# Mutating a minibinder against a dihydroxybiphenyl dioxygenase domain-containing protein

The target is a dihydroxybiphenyl dioxygenase domain-containing protein from the Microgenomates group.

Target sequence: MKSDDYSSFLDSWFSNIEKSGIDISGFPLDHLGYSVGSSEEYEETKKEFFKKKDKLASEIIFSGRRVAVIQLLKPLEYRDYHISAIELLEPKKGEKTFTGFEHAEFIISEPFEDMVKKYPKLPWDTNNINKPDFPRLKLVFDNEMELKFRHTPILKS

Starting binder: GFDELWNEESEEMTDEQLEAFEKIYNKANKDFEKFVKDFDEEAYYEAYDAWDEKIEEILKRFLASQ

In silico complex, binder last:
Amino acid sequence: MKSDDYSSFLDSWFSNIEKSGIDISGFPLDHLGYSVGSSEEYEETKKEFFKKKDKLASEIIFSGRRVAVIQLLKPLEYRDYHISAIELLEPKKGEKTFTGFEHAEFIISEPFEDMVKKYPKLPWDTNNINKPDFPRLKLVFDNEMELKFRHTPILKS
Amino acid sequence: GFDELWNEESEEMTDEQLEAFEKIYNKANKDFEKFVKDFDEEAYYEAYDAWDEKIEEILKRFLASQ
């Protein structure tokens, strides 16, 4: 896994947010999402985290593929953000994916609908705001990077 | 281990089989996560190695029942 690539990803990701005009002041950055191109690469990437003594906080099968939440021993540092988790995504059956960071997710306390009302011209994806298991609000940028919002941390204690 | 068997078999499983195994896997893994919650680093990795063998066996039994 190329964990040092996260700074380049976040440079581009935050540039998209700045252009959007969304005020992110005070929002914690909960985790980054990292996709891989095959089930074999998913396994190799997990082993690389274990060699660094990162902890597998959870692993589930979701929509026919594995999703792991990795709790980092050393949080990623970017500006004033401290990122303690990576979500590792196995590709879905028949899906072609690239290897790399694909999204980042903030925690917010306000209702998702209030975010949409504040920025009504943005192309929000609201399909999942009422999901019982993993409610989230999503914005997909032109370069296919994703900005997500959730109400609870991905790491459970 | 589990990863090799999963790589070989999951592409051949139907959506119904995948959904059924999801429930089995997620329950078993949730129990494992609870079991190791307070383990130190060394104990956790030893338990994880044993868990890998156990979850592989669970997948084998599931496949044999199909």
């Amino acid at each position: 896994m190329k964990s040092d690539d996260y700074s380049s990803f976040l440079d581009s990701w935050f540039s998209n947010i700045e252009k959007s005009g969304i005020d992110i002041s005070g929002f914690p950055l909960d985790h980054l999402g990292y996709s891989v191109g095959s089930s074999e690469e998913y396994e190799e990437t997990k082993k690389e985290f274990f060699k660094k003594k990162d902890k597998l906080a959870s692993e589930i099968i979701f929509s026919g593929r594995r999703v792991a939440v990795i709790q980092l021993l050393k949080p990623l540092e970017y500006r004033d953000y401290h990122i303690s988790a990576i979500e590792l995504l196995e590709p879905k059956k028949g899906e072609k994916t690239f290897t790399g960071f694909e999204h980042a997710e903030f925690i917010i306390s306000e209702p998702f609908e209030d975010m949409v009302k504040k920025y009504p011209k943005l192309p929000w994806d609201t399909n999942n705001i009422n999901k019982p298991d993993f409610p989230r609000l999503k914005l997909v940028f032109d370069n296919e990077m994703e900005l997500k919002f959730r109400h609870t941390p991905i790491l459970k204690s | 281990g589990f990863d090799e068997l999963w790589n070989e078999e999951s592409e051949e499983m139907t959506d119904e089989q995948l959904e059924a195994f999801e429930k089995i896997y997620n329950k078993a893994n949730k129990d494992f996560e609870k079991f190791v919650k307070d383990f130190d680093e060394e104990a956790y990795y030893e338990a994880y190695d044993a868990w890998d063998e156990k979850i592989e066996e669970i997948l084998k039994r599931f496949l044999a029942s199909q």

Every structure and binding effect described here comes from computation, not experiment.

## N7D

Problem: If N7D were adopted, would it be worth keeping?

Solution: No, predicted binding declines sharply, so the starting binder remains the incumbent. Its Asn7, in helix 1, rests against the target's Ser39. Aspartate adds negative charge near target glutamates, but the candidate has no reliable pose in which to check for repulsion.

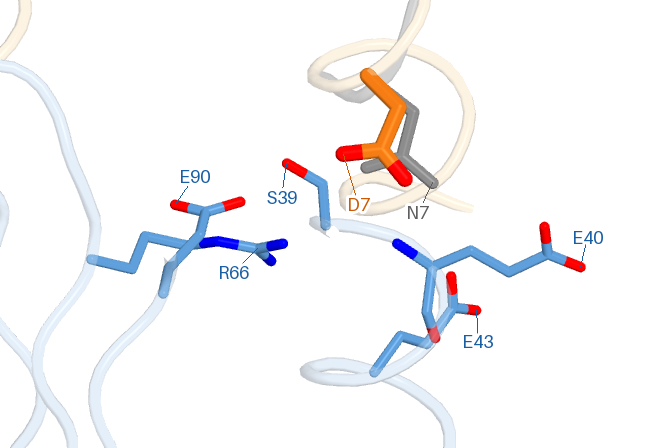
N7D overlaid on the earlier pose near Ser39, Glu40 and Glu43, with the old side chain gray, the new orange and target residues blue. In every panel, a dashed line is a polar contact in that particular model; a bond that most other predictions lack is treated as absent in the text.

## W51K

Problem: Does W51K leave binding unchanged?

Solution: No, predicted binding goes up, and this candidate becomes the incumbent. Neither tryptophan nor lysine at this helix 3 position touches the target consistently, so direct contacts do not explain the gain.

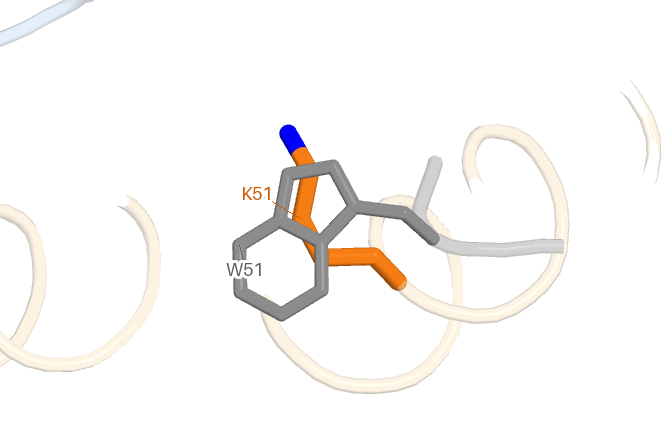
W51K, with no target residue close enough to draw.

## D3Y, N26Y and E33Y

Problem: With these mutations, would the complex be more or less stable?

Solution: Much less stable in the model, so the incumbent stays. The binder's Asp3 forms a salt bridge with target Arg66, while its Asn26 and Glu33 hydrogen-bond to the target backbone at Ile61 and Glu59. Three bulky rings may disrupt these polar links, but no dependable pose emerges and no single mutation can be blamed.

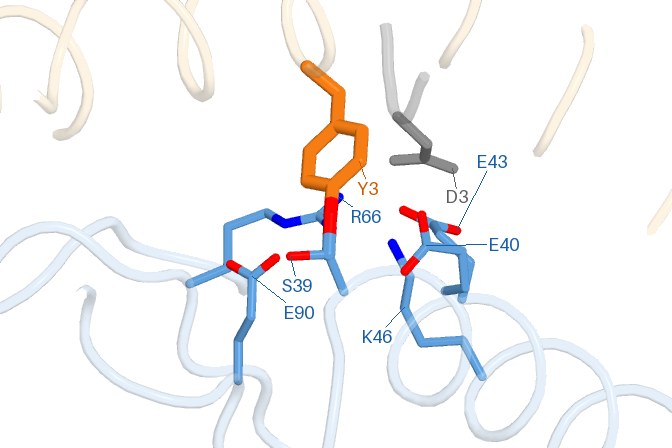
D3Y near target Glu43, Lys46 and Arg66.

## F21Y

Problem: Would F21Y be worth keeping?

Solution: No, predicted binding falls steeply and the mutation is dropped. Phe21, in binder helix 2, packs against the target's Ile61. Tyrosine adds only a hydroxyl, yet the docking becomes uncertain, suggesting that this hydrophobic site has a tight fit or little tolerance for polarity.

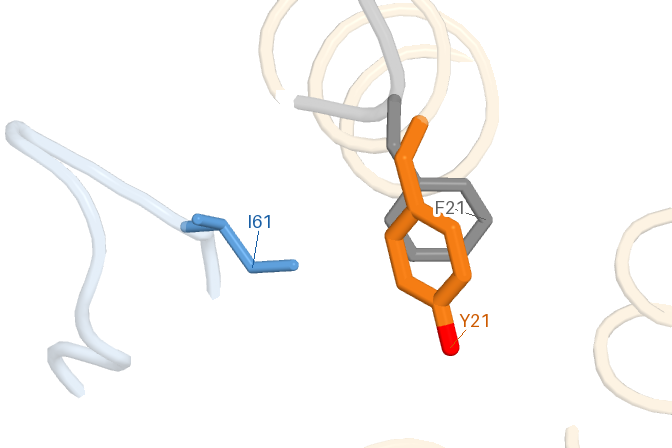
F21Y beside target Ile61.

## L18N

Problem: Does L18N leave binding unchanged?

Solution: No, computed binding goes down, and the incumbent holds. In binder helix 2, Leu18 grazes target Gly64, whereas asparagine grazes target Lys93. The binder's Glu22 and Tyr45 gain hydrogen bonds to the target backbone, so the contacts offer no clear reason for the decline.

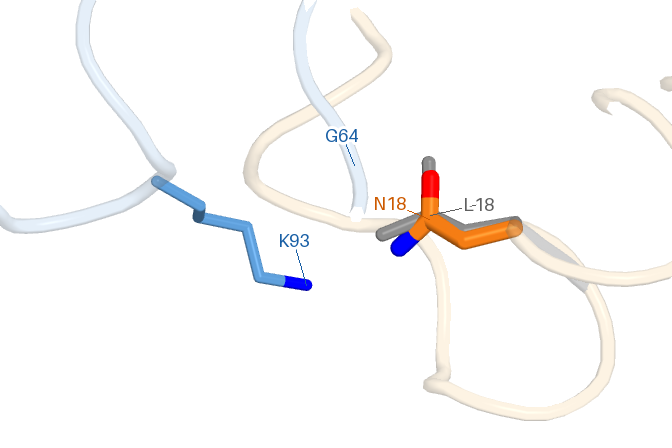
L18N near target Gly64 and Lys93.

## D3F, Y25F and Y45V

Problem: Would this trio make the complex more or less stable?

Solution: Far less stable, as predicted, and it is discarded. The binder loses the Asp3 charge that pairs with target Arg66, the hydroxyl of Tyr25, which lies over target Ile60 and Ile61, and the Tyr45 ring that meets target Phe50. With no trustworthy pose, any of these could matter.

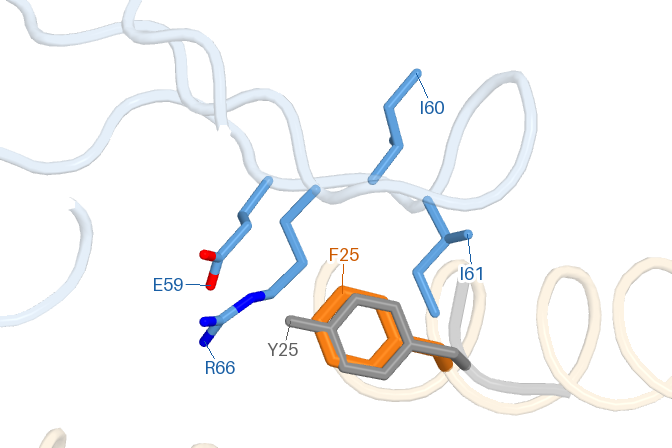
Y25F near target Glu59, Ile60 and Ile61.

## S10V

Problem: Would adopting S10V benefit binding?

Solution: Not especially; predicted binding barely changes, so the incumbent stays. Ser10, in binder helix 1, hydrogen-bonds to target Lys93, while valine only brushes that lysine and target Gly64. A new hydrogen bond from binder Glu11 to the backbone of target Gly94 may compensate.

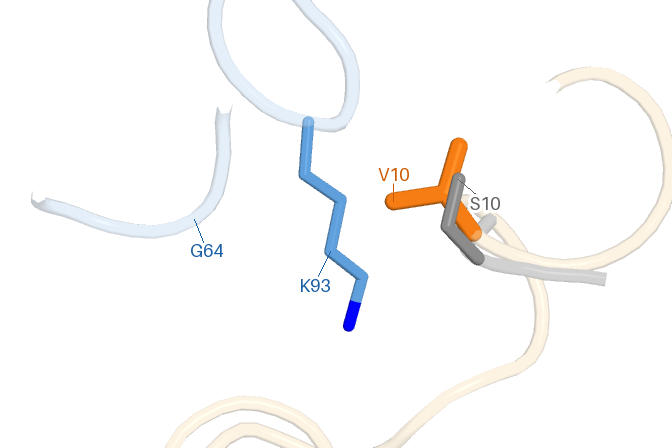
S10V near target Gly64 and Lys93.

## N7D, E22A and N29S

Problem: Do these mutations leave binding unchanged?

Solution: No, predicted binding rises, and all three pass into the new incumbent. The binder's Asp7 hydrogen-bonds to target Ser39, where Asn7 bonded to target Glu40. The smaller Ala22 still packs against target Ile61, and Ser29 preserves the hydrogen bond to the backbone of target Glu59. Binder Leu18 also settles against target Gly64.

No one mutation earns the credit. N7D fared badly alone in the starting binder, so its effect appears to depend on the surrounding sequence.

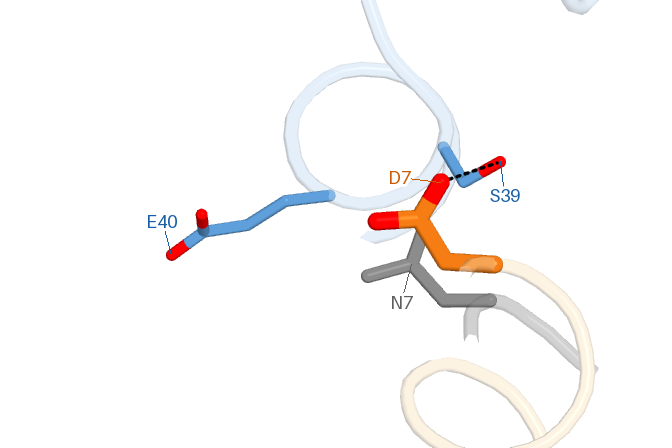
N7D beside target Ser39 and Glu40.

## F21N, E33G and F39W

Problem: Would these mutations make the complex more or less stable?

Solution: Much less stable by prediction, and none is kept. In the incumbent, Phe21 meets target Ile61, Glu33 meets target Ser58, and the loop residue Phe39 skims target Lys55. Asparagine removes a hydrophobic ring and glycine can loosen a helix, but the candidate's placement is too uncertain to establish a cause.

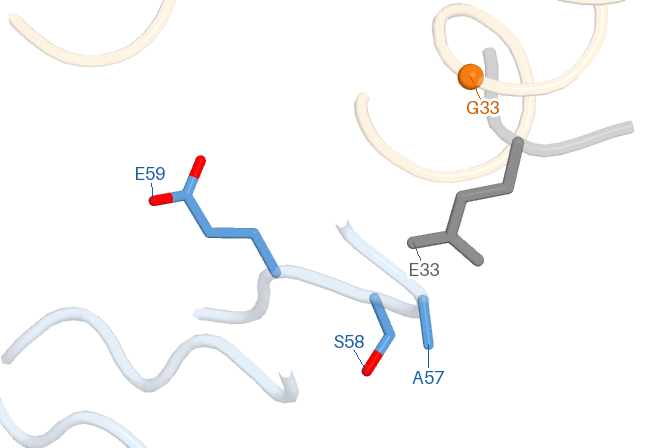
E33G near target Ala57, Ser58 and Glu59.

## F21M, Y25I and Y45H

Problem: Would this combination be worth keeping?

Solution: No, modelled binding drops heavily. The binder's Phe21 and Tyr25 both pack against target Ile61, Tyr25 also hydrogen-bonds to target Glu59, and Tyr45 rests on target Phe50. Methionine and isoleucine remain hydrophobic, yet no convincing pose results. Shape may matter here, though the histidine could also be responsible.

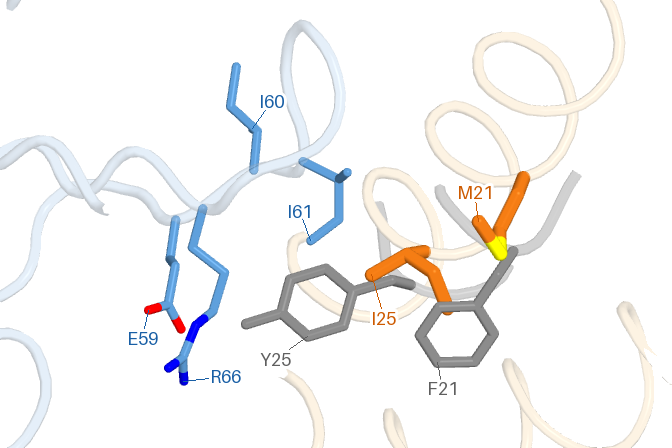
Y25I and F21M near target Glu59, Ile60 and Ile61.

## E11S

Problem: Does E11S leave binding unchanged?

Solution: Yes, essentially unchanged in the prediction, and the incumbent is retained. Glutamate and serine at this helix 1 position both make only glancing contact with target Lys93, so the negative charge seems to contribute little.

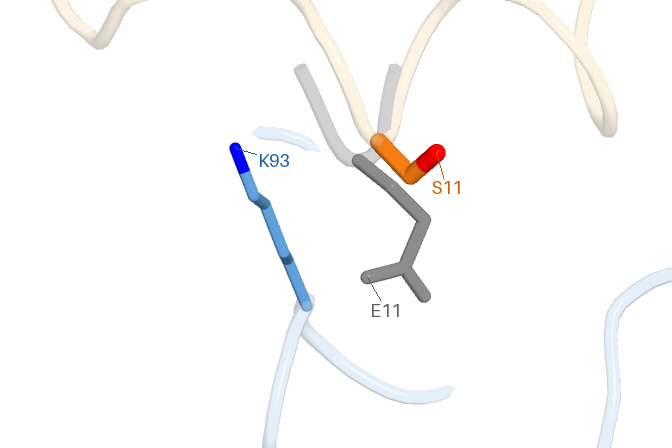
E11S near target Lys93.

## E11K, L18K and E33F

Problem: With these mutations, would the complex be more or less stable?

Solution: About equally stable in the model, so the incumbent stands. The binder's Phe33 spreads across target Leu56 to Glu59, where glutamate packed only against Ser58. Binder Lys11 still skims target Lys93, and Lys18 sits more loosely against target Gly64 than leucine did.

Elsewhere, binder Asp3 gains a salt bridge to target Lys46, but binder Trp6 and Met13 lose hydrogen bonds to target Glu90 and Lys93, and binder Asp7 nears like charges. Gains and losses plausibly cancel.

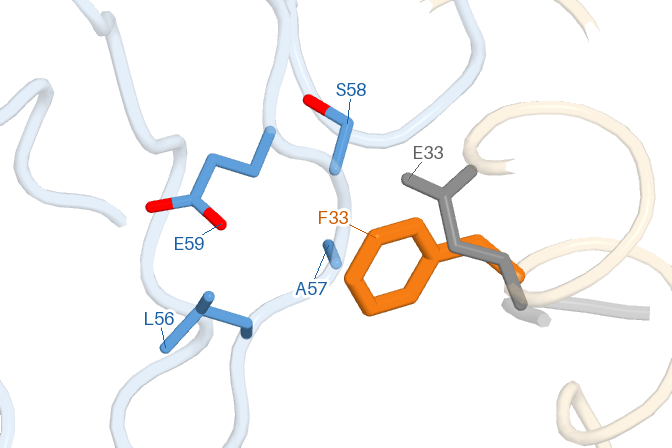
E33F beside target Leu56, Ala57, Ser58 and Glu59.

## D7N, S10V and E11S

Problem: Would adopting these mutations benefit binding?

Solution: Not especially; computed binding hardly moves, and they are left behind. Binder Asn7 hydrogen-bonds to target Arg66 instead of Ser39, while Val10 and Ser11, like their predecessors, barely reach target Lys93. Binder Glu33 gains a salt bridge with target Lys156. In this setting, aspartate at position 7 appears dispensable.

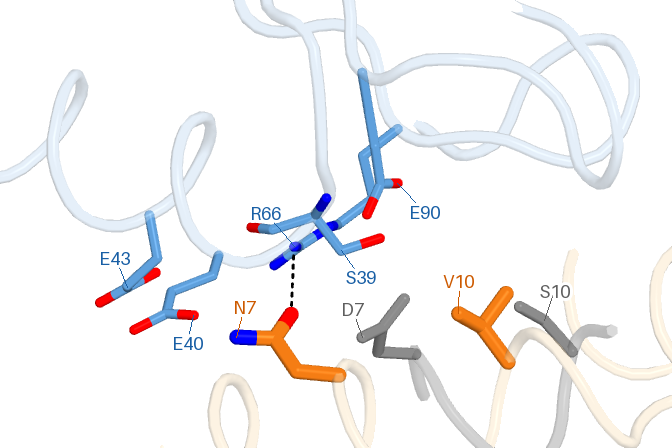
D7N and S10V near target Ser39, Glu40 and Arg66.

## Y44W

Problem: Does Y44W leave binding unchanged?

Solution: No, predicted binding improves, making this candidate the incumbent. Tyr44, in binder helix 3, only brushes target Leu56, whereas tryptophan packs against it. The larger ring probably covers this hydrophobic side chain better. Binder Glu11 also moves against target Lys93.

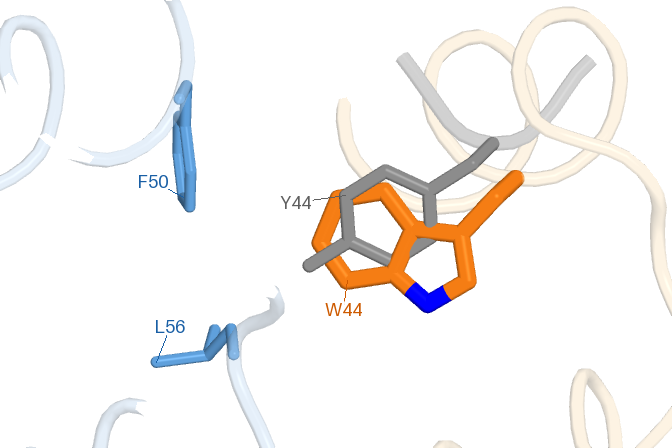
Y44W near target Phe50 and Leu56.

## L18F

Problem: Would L18F make the complex more or less stable?

Solution: Far less stable, according to the model, so Leu18 stays. Leucine packs against target Gly64, and phenylalanine reaches target Ile61 as well. Binder Phe2 gains packing with target Arg66, and binder Lys51 a salt bridge with target Glu59. These added contacts leave the loss unexplained.

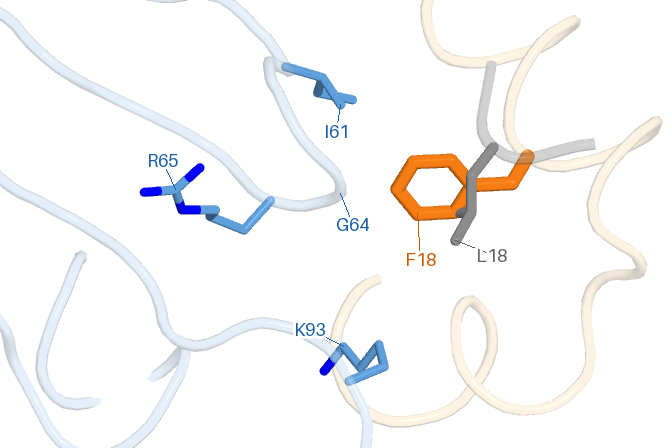
L18F near target Ile61 and Gly64.

## T14S, A22E and W44Q

Problem: Would these mutations be worth keeping?

Solution: No, predicted binding declines greatly, and the incumbent holds. Binder Gln44 gives up tryptophan's packing on target Leu56 and merely grazes target Lys55. In the binder's loop, Ser14 loses threonine's faint contact with target Lys93. Binder Glu22 keeps touching target Ile61 and adds a hydrogen bond to the backbone of target Gly64.

Despite other new contacts, binder Trp6, Leu18 and Glu41 lose their links to target Arg66, Gly64 and Lys53, respectively. Removing Trp44 is a plausible cause, but it is not isolated.

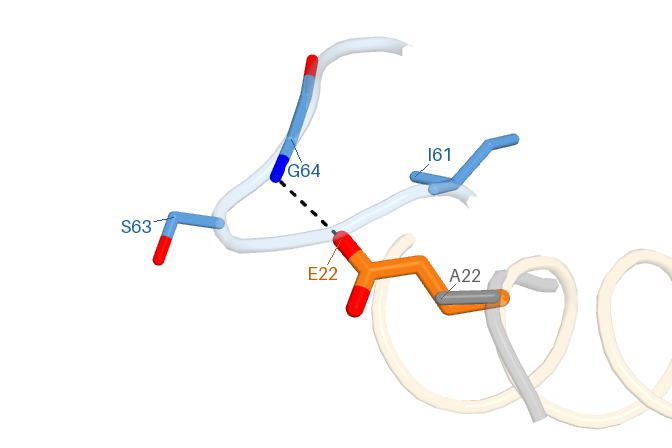
A22E near target Ile61, Ser63 and Gly64.

## What this target wants

The best design carries N7D, E22A, N29S, Y44W and W51K. It is predicted to bind far better than the starting binder, with a confidently modelled interface.

Final binder: GFDELWDEESEEMTDEQLEAFAKIYNKASKDFEKFVKDFDEEAWYEAYDAKDEKIEEILKRFLASQ

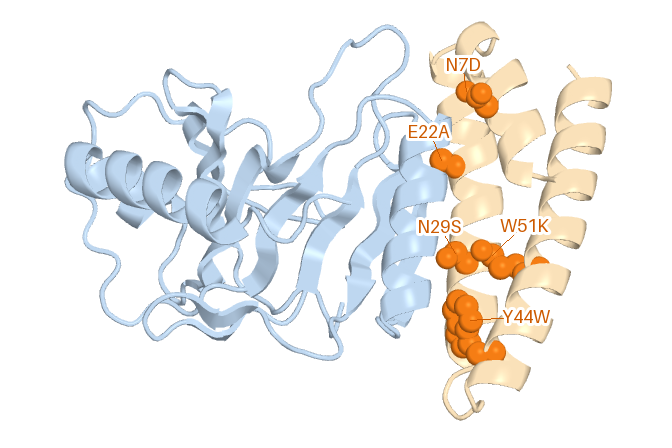
The final complex, with the target pale blue, the binder pale orange and changed side chains as orange spheres.

The predictions favor hydrophobic cover for two target patches. Binder Trp6, Phe21, Ala22 and Tyr25 gather around target Ile61, while binder Trp44, Tyr45 and Tyr48 cover target Phe50 and Leu56. Single mutations specifically support phenylalanine at 21, tryptophan at 44 and leucine at 18, beside target Gly64.

The favored design also has polar anchors. Its Asn26 and Ser29 hydrogen-bond to the backbone of the target strand at Ile61 and Glu59, and its Asp3 and Glu41 pair with target Arg66 and Lys53. None of these is tested alone. Binder positions 10 and 11 look tolerant, position 7 depends on context, and lysine is preferred over tryptophan at 51 for unclear reasons.

The predictions argue against tyrosine at 21, asparagine or phenylalanine at 18, and replacing several anchors at once. Extra contacts alone do not guarantee better predicted binding.